User: The target is a DUF1654 domain-containing protein from Chromohalobacter.

Target sequence: MARKRTSSPTPPSSYELLGQRVQRMVASANARKQRQIELIPQPDDSAEDWERLADEFATLDGVEVTRTGESYLVSWNPAEVGE

Starting minibinder: MSEEELERELAEFLRLLRRRLGLPAKIIALWMVMHMRRYGDRDAIEMIRAGKRIVAEIIAAAEEDESESELFERFYRRLQRLYREFLARARARQ

Every structure and binding outcome here comes from computation, with no experimental measurement behind it. How does the first trial, S69N/F72M, fare?

Expert: It ranks worse than the start. In the binder's fourth helix, S69 grazes target N30 and K33, while F72 rests against target A27 and N30. The mutant cannot be placed reliably on the target, so its contacts offer no explanation.

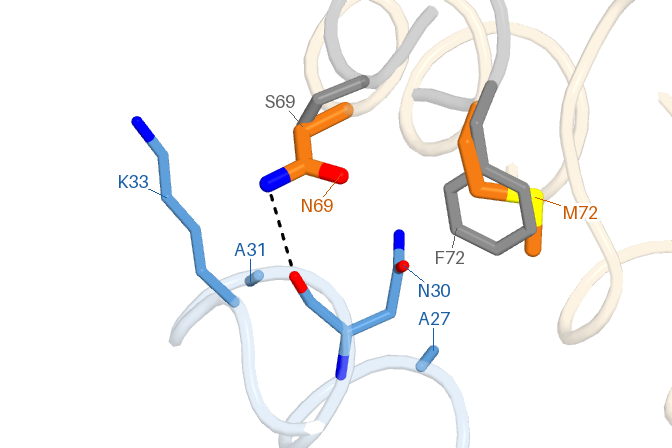
S69N/F72M near target A27, N30, A31 and K33, with old side chains gray, new ones orange and target residues blue. Dashes in these pictures mark polar contacts in a single prediction; the description keeps to bonds found in a majority of the models.

User: What about P24Y/R91Y?

Expert: The pair ranks far worse, with no dependable binding arrangement. Binder P24, in the second helix, originally meets target N30 and W76, and binder R91 forms a salt bridge with target E16. Tyrosine is much bulkier than proline and lacks arginine's charge, so either mutation could be responsible.

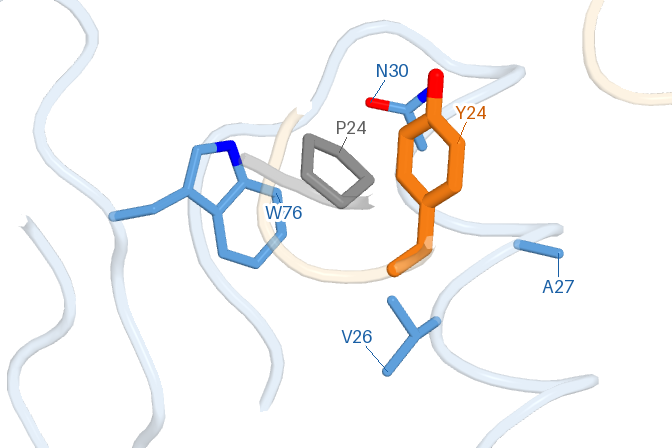
P24Y with target V26, A27, N30 and W76.

User: And H35R alone?

Expert: That ranks worse. Binder H35, in the second helix, lies against target Y15 and E16. Arginine could in principle pair with that glutamate, but the predicted complex becomes uncertain. A nearby opposite charge evidently does not guarantee a gain.

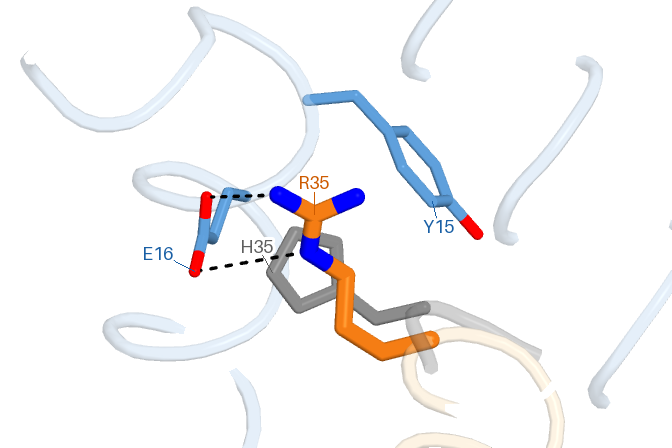
H35R with target Y15 and E16.

User: What happens with R15Y/F72Y?

Expert: The design ranks far worse, and its position on the target is unresolved. Binder R15, in the first helix, has no consistent contact to lose, whereas binder F72 touches target A27 and N30. That makes the added hydroxyl at 72 a suspect, though this trial cannot separate the mutations.

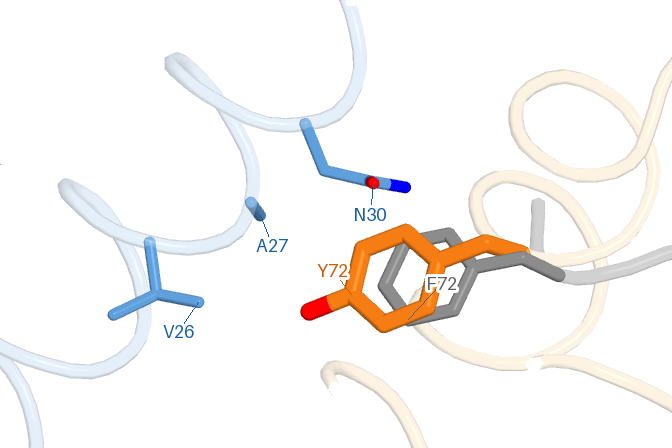
F72Y with target V26, A27 and N30.

User: How does R18D/I28V do?

Expert: It ranks better and becomes the best design so far. Binder residue 18 makes no lasting contact in either form, and the smaller V28 keeps isoleucine's contacts with target Q23 and V26. Elsewhere, binder S69 gains hydrogen bonds to target N30, while binder P24 loses touch with that residue. A subtle repositioning may explain the gain.

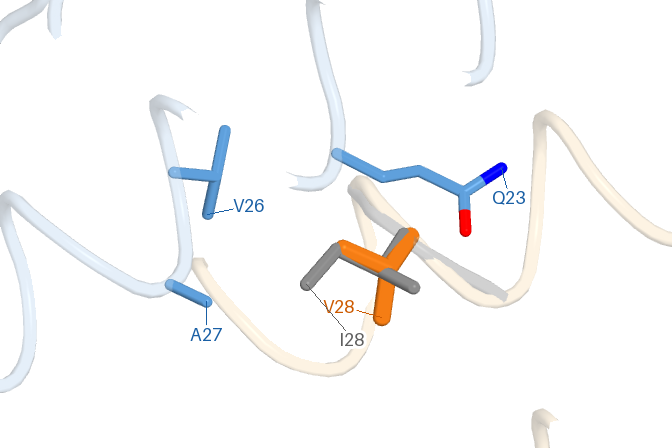
I28V with target Q23, V26 and A27.

User: Building on that, what does L23F/H35D do?

Expert: It ranks worse, leaving no trustworthy model of the complex. Binder L23 had been nestled against target G62, V63 and W76, and binder H35 against target E16. Phenylalanine may crowd the first site, or aspartate may repel the glutamate at the second.

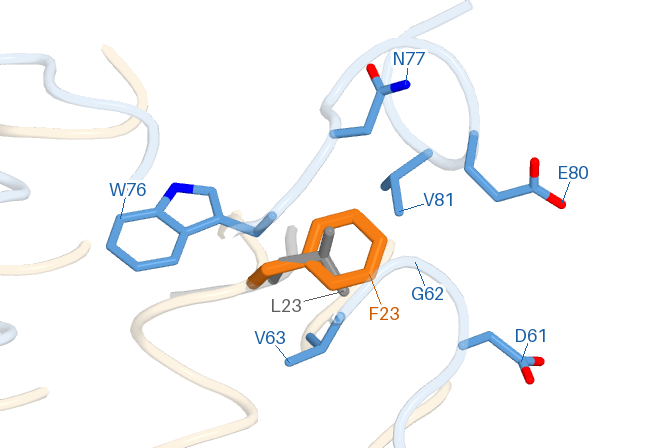
L23F with target D61, G62, V63, W76 and neighbors.

User: And I27P/R38V?

Expert: This one ranks worse too. Binder I27 sits against target F57, V63 and W76, a hydrophobic patch, while proline reaches only target F57 and L60 and may strain the helix. Binder V38 escapes arginine's proximity to the like-charged target R52 but gives up target Y15. New contacts from binder L14 and K26 apparently do not compensate.

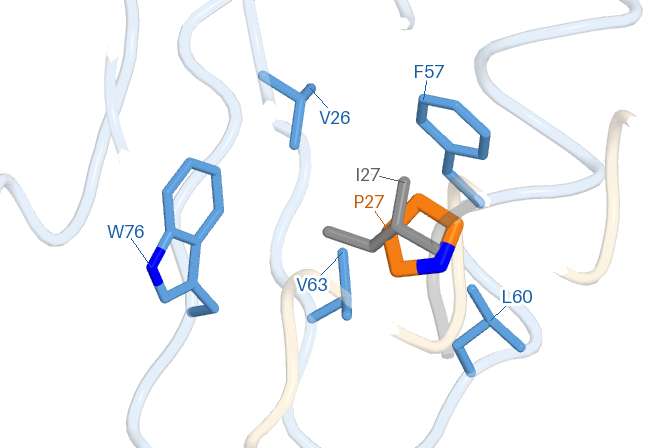
I27P with target V26, F57, L60, V63 and W76.

User: What comes of L23P/K26Q?

Expert: The result ranks better, and both mutations carry forward. Binder P23 keeps target W76 but lets go of G62 and V63. Binder Q26 lies against target L60, as lysine did, and binder L14 now joins it there. Proline is often tolerated near a helix's start, which may apply here, though the contacts do not clearly explain the gain.

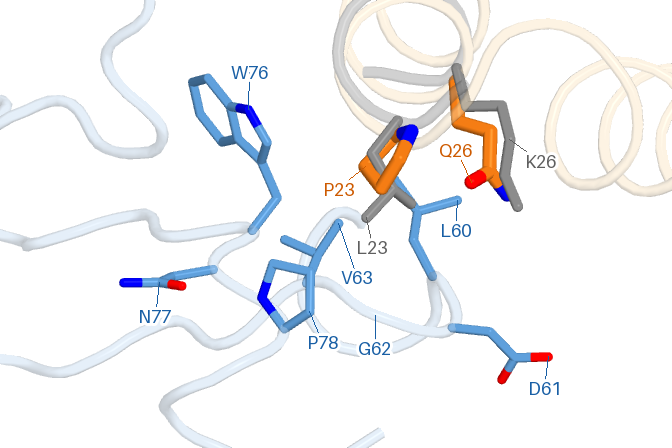
L23P/K26Q with target L60, D61, G62, V63, W76 and neighbors.

User: Next is I27Y/M32T.

Expert: It ranks far worse than the best design so far. Binder Y27 keeps target F57 but trades V63 and W76 for V22, V26 and L60. Binder T32 only brushes target Q23, which methionine contacted well. Binder L14 and V28 also lose contacts. The large, polar-tipped ring may fit the patch poorly, but threonine could share the blame.

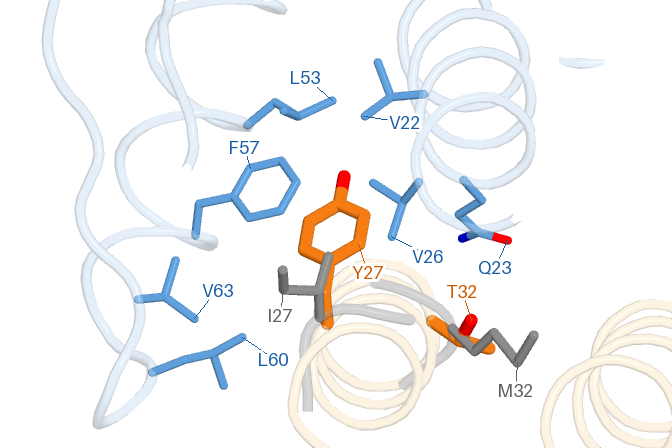
I27Y/M32T with target V22, Q23, V26, F57, L60, V63 and nearby L53.

User: How about D18E/P24V?

Expert: That also ranks far worse. Either acid at binder position 18 merely grazes target D61. Binder V24 adds target V26 and N30 to proline's contact with W76, but binder I27 loses target W76, V28 loses target V26, and M32 loses target Q23. The branched valine may be displacing its helix.

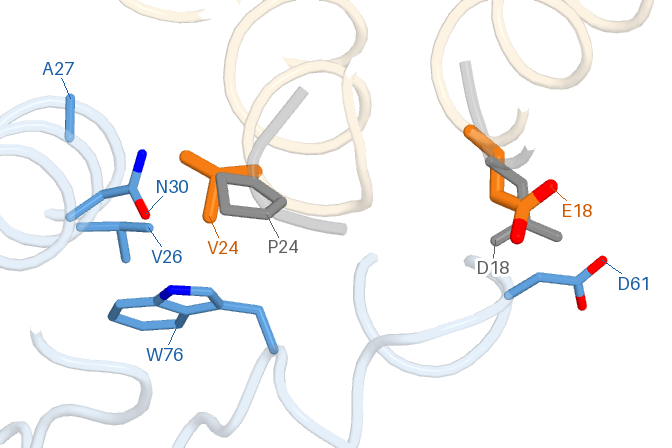
P24V/D18E with target V26, A27, N30, D61 and W76.

User: What does F72Y do by itself?

Expert: Alone, it ranks far worse. The binder's ring moves from target A27 and N30 to V26, and binder S69 loses its hydrogen bonds to target N30. The only chemical difference is a hydroxyl, which suggests that this site has no room or suitable partner for it.

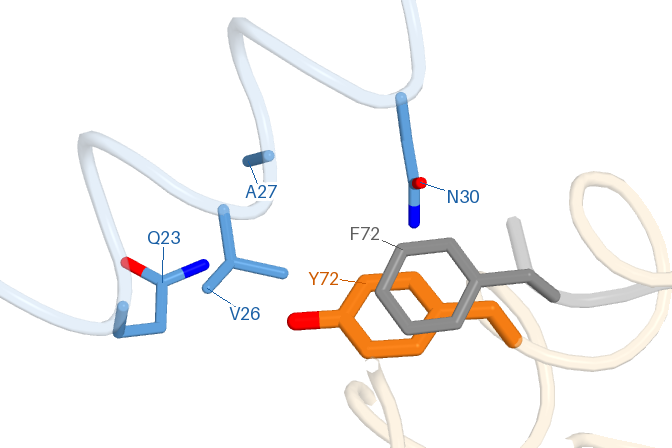
F72Y with target Q23, V26, A27 and N30.

User: And W31H?

Expert: Histidine ranks better, giving a new best design so far. In the middle of the binder's second helix, W31 touches target Y15, E16, G19, Q23 and L53. H31 keeps Y15, G19 and L53 and reaches F57. Binder H35 also gains target Y15, and F72 gains target V26. The smaller ring may let the helices settle together more comfortably.

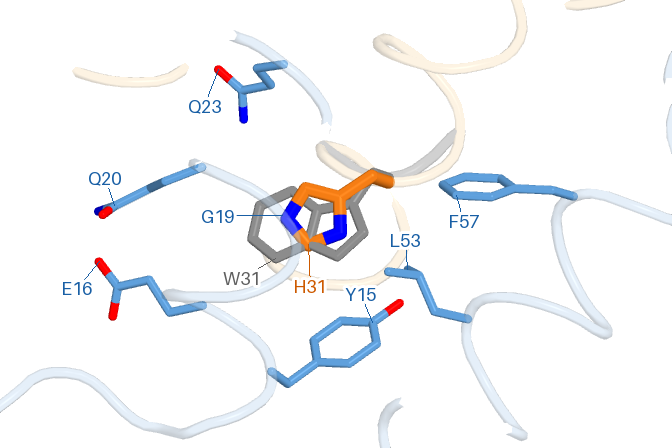
W31H with target Y15, E16, G19, Q20, Q23, L53 and F57.

User: Where does D18R/H35V land?

Expert: It ranks better and is kept. Binder D18 had no stable partner, but the restored arginine forms salt bridges with target D61 and E80 and hydrogen bonds to the backbone of target D61 and P78. Binder R19 adds backbone hydrogen bonds with target E80 and V81. Binder V35 preserves histidine's contacts with target Y15 and E16. Charge matching is a plausible cause, although the starting arginine made no such contacts and valine may contribute.

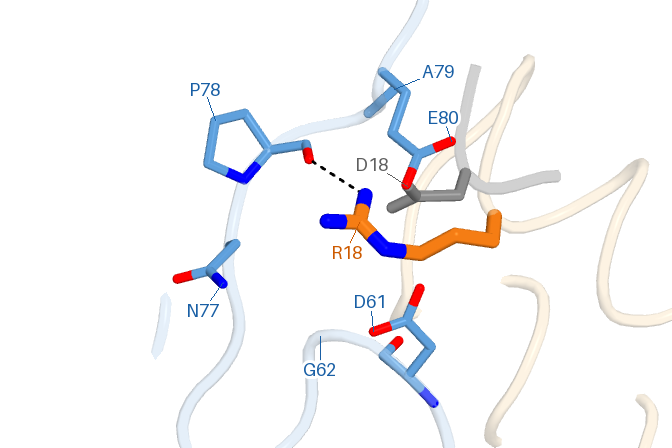
D18R with target D61, G62, N77, P78, A79 and E80.

User: What about P24S/Y83W?

Expert: The ranking is about the same, so neither is kept. Binder S24 stays against target W76 and adds a hydrogen bond to N30. In the fourth helix, binder W83 meets target Q20, where tyrosine only skimmed E16. However, binder R18 loses its salt bridges, so gains and losses may cancel.

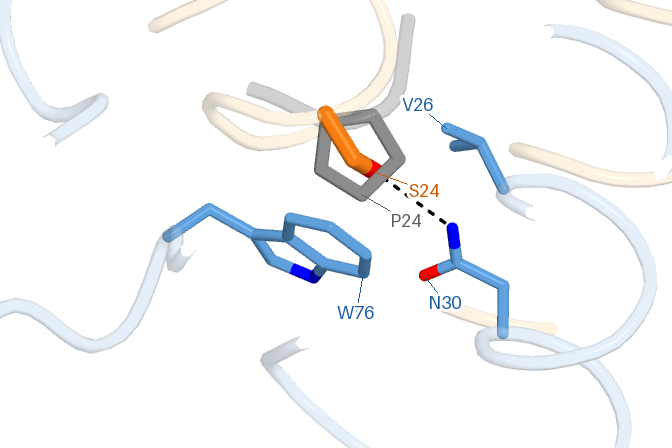
P24S with target V26, N30 and W76.

User: And Y39F/Y76W?

Expert: It ranks about level, and the best design so far stands. Binder F39 drops tyrosine's faint contacts with target T10 and E16. Binder W76 covers target Q23 and A27 just as tyrosine did. Binder I27 gains target V26, while S69 loses some hydrogen bonding to target N30. Either large aromatic seems acceptable at binder position 76.

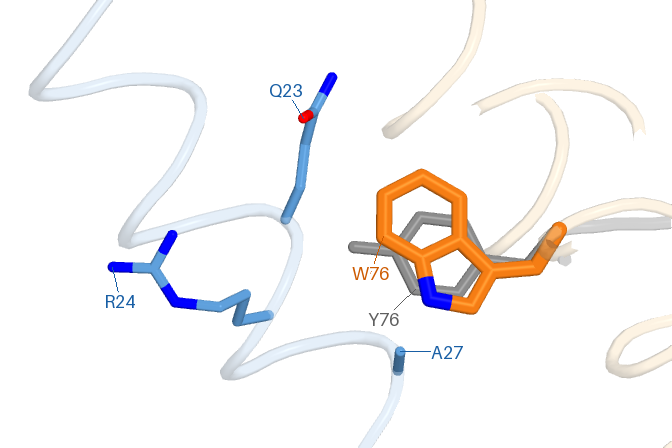
Y76W with target Q23, R24 and A27.

User: What is the outcome for M32D/Y83R?

Expert: Together they rank better and carry forward. Binder D32 turns methionine's packing against target Q23 into a hydrogen bond. Binder R83, replacing a tyrosine at the fringe, lies along target Q20 and also hydrogen bonds to Q23. Glutamine's amide both donates and accepts hydrogen bonds, so it can suit both partners. This may outweigh binder R18 losing its links to target P78 and E80 and to the D61 backbone.

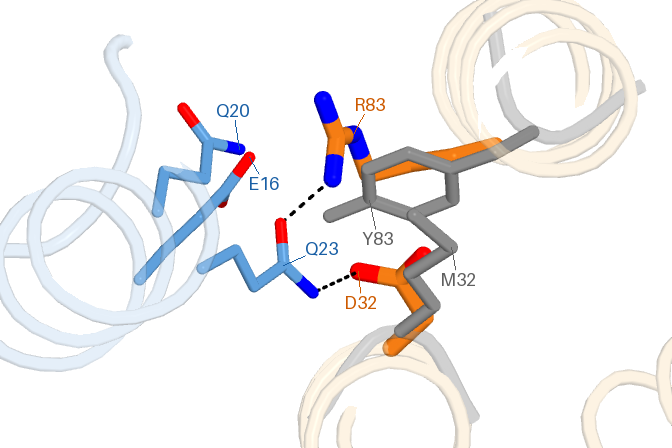
Y83R/M32D with target E16, Q20 and Q23.

User: How does E73D fare?

Expert: It ranks essentially unchanged and is not adopted. Binder E73 lightly touches target N30 and A31, and the shorter aspartate makes no regular contact. Binder P24 gains target N30, while S69 loses its hydrogen bonds there, so those bonds alone probably do not decide the ranking.

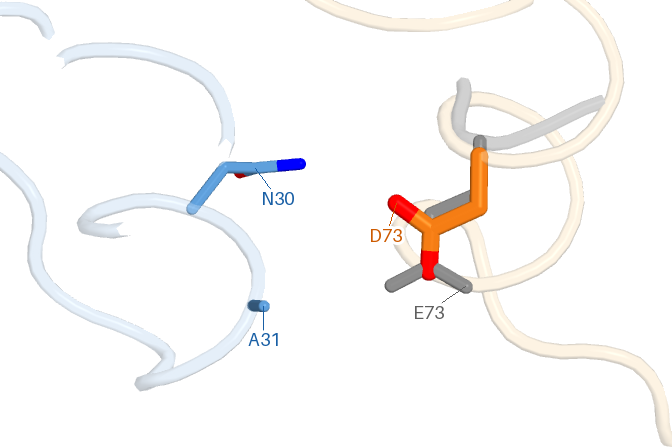
E73D with target N30 and A31.

User: Which design is best overall?

Expert: The one reached with M32D/Y83R, which ranks far better than the start and has a confidently predicted interface. It carries L23P/K26Q/I28V/W31H/M32D/H35V/Y83R, with position 18 back at arginine.

Final sequence: MSEEELERELAEFLRLLRRRLGPPAQIVALHDVMVMRRYGDRDAIEMIRAGKRIVAEIIAAAEEDESESELFERFYRRLQRLRREFLARARARQ

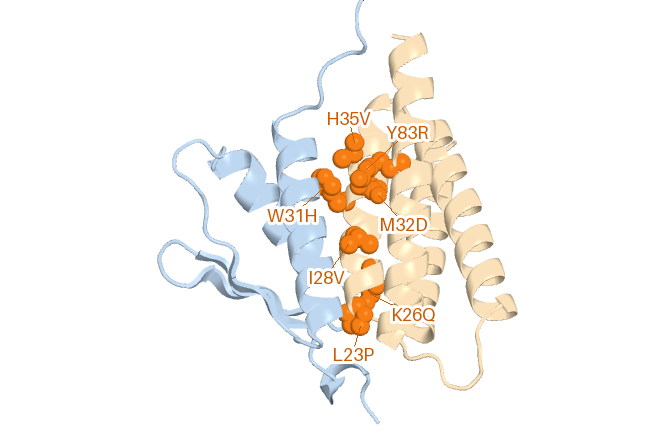
The final complex, with the target pale blue, the binder pale orange and side chains that differ from the start as orange spheres.

User: What does this target want from a binder?

Expert: The predictions favor a hydrophobic center on the binder's second helix: I27 against target V26, F57, V63 and W76, with L30 and M34 along target E56 and L60. Compact side chains suit the surroundings, with binder P23 and P24 at target W76, V28 at target Q23, and H31 and V35 near target Y15 and E16. On the fourth helix, they favor binder F72 against target A27 and N30, and a large aromatic at 76.

Polar partners complete the modelled interface: binder D32 and R83 for target Q23, S69 for target N30, and R18 and R91 for the acidic target D61 and E16.

The clearest things to avoid are tyrosine at binder position 72 and arginine at 35. Designs with proline or tyrosine at 27, tyrosine or valine at 24, phenylalanine at 23 or aspartate at 35 also rank worse, but those mutations come in pairs, so their individual effects remain uncertain.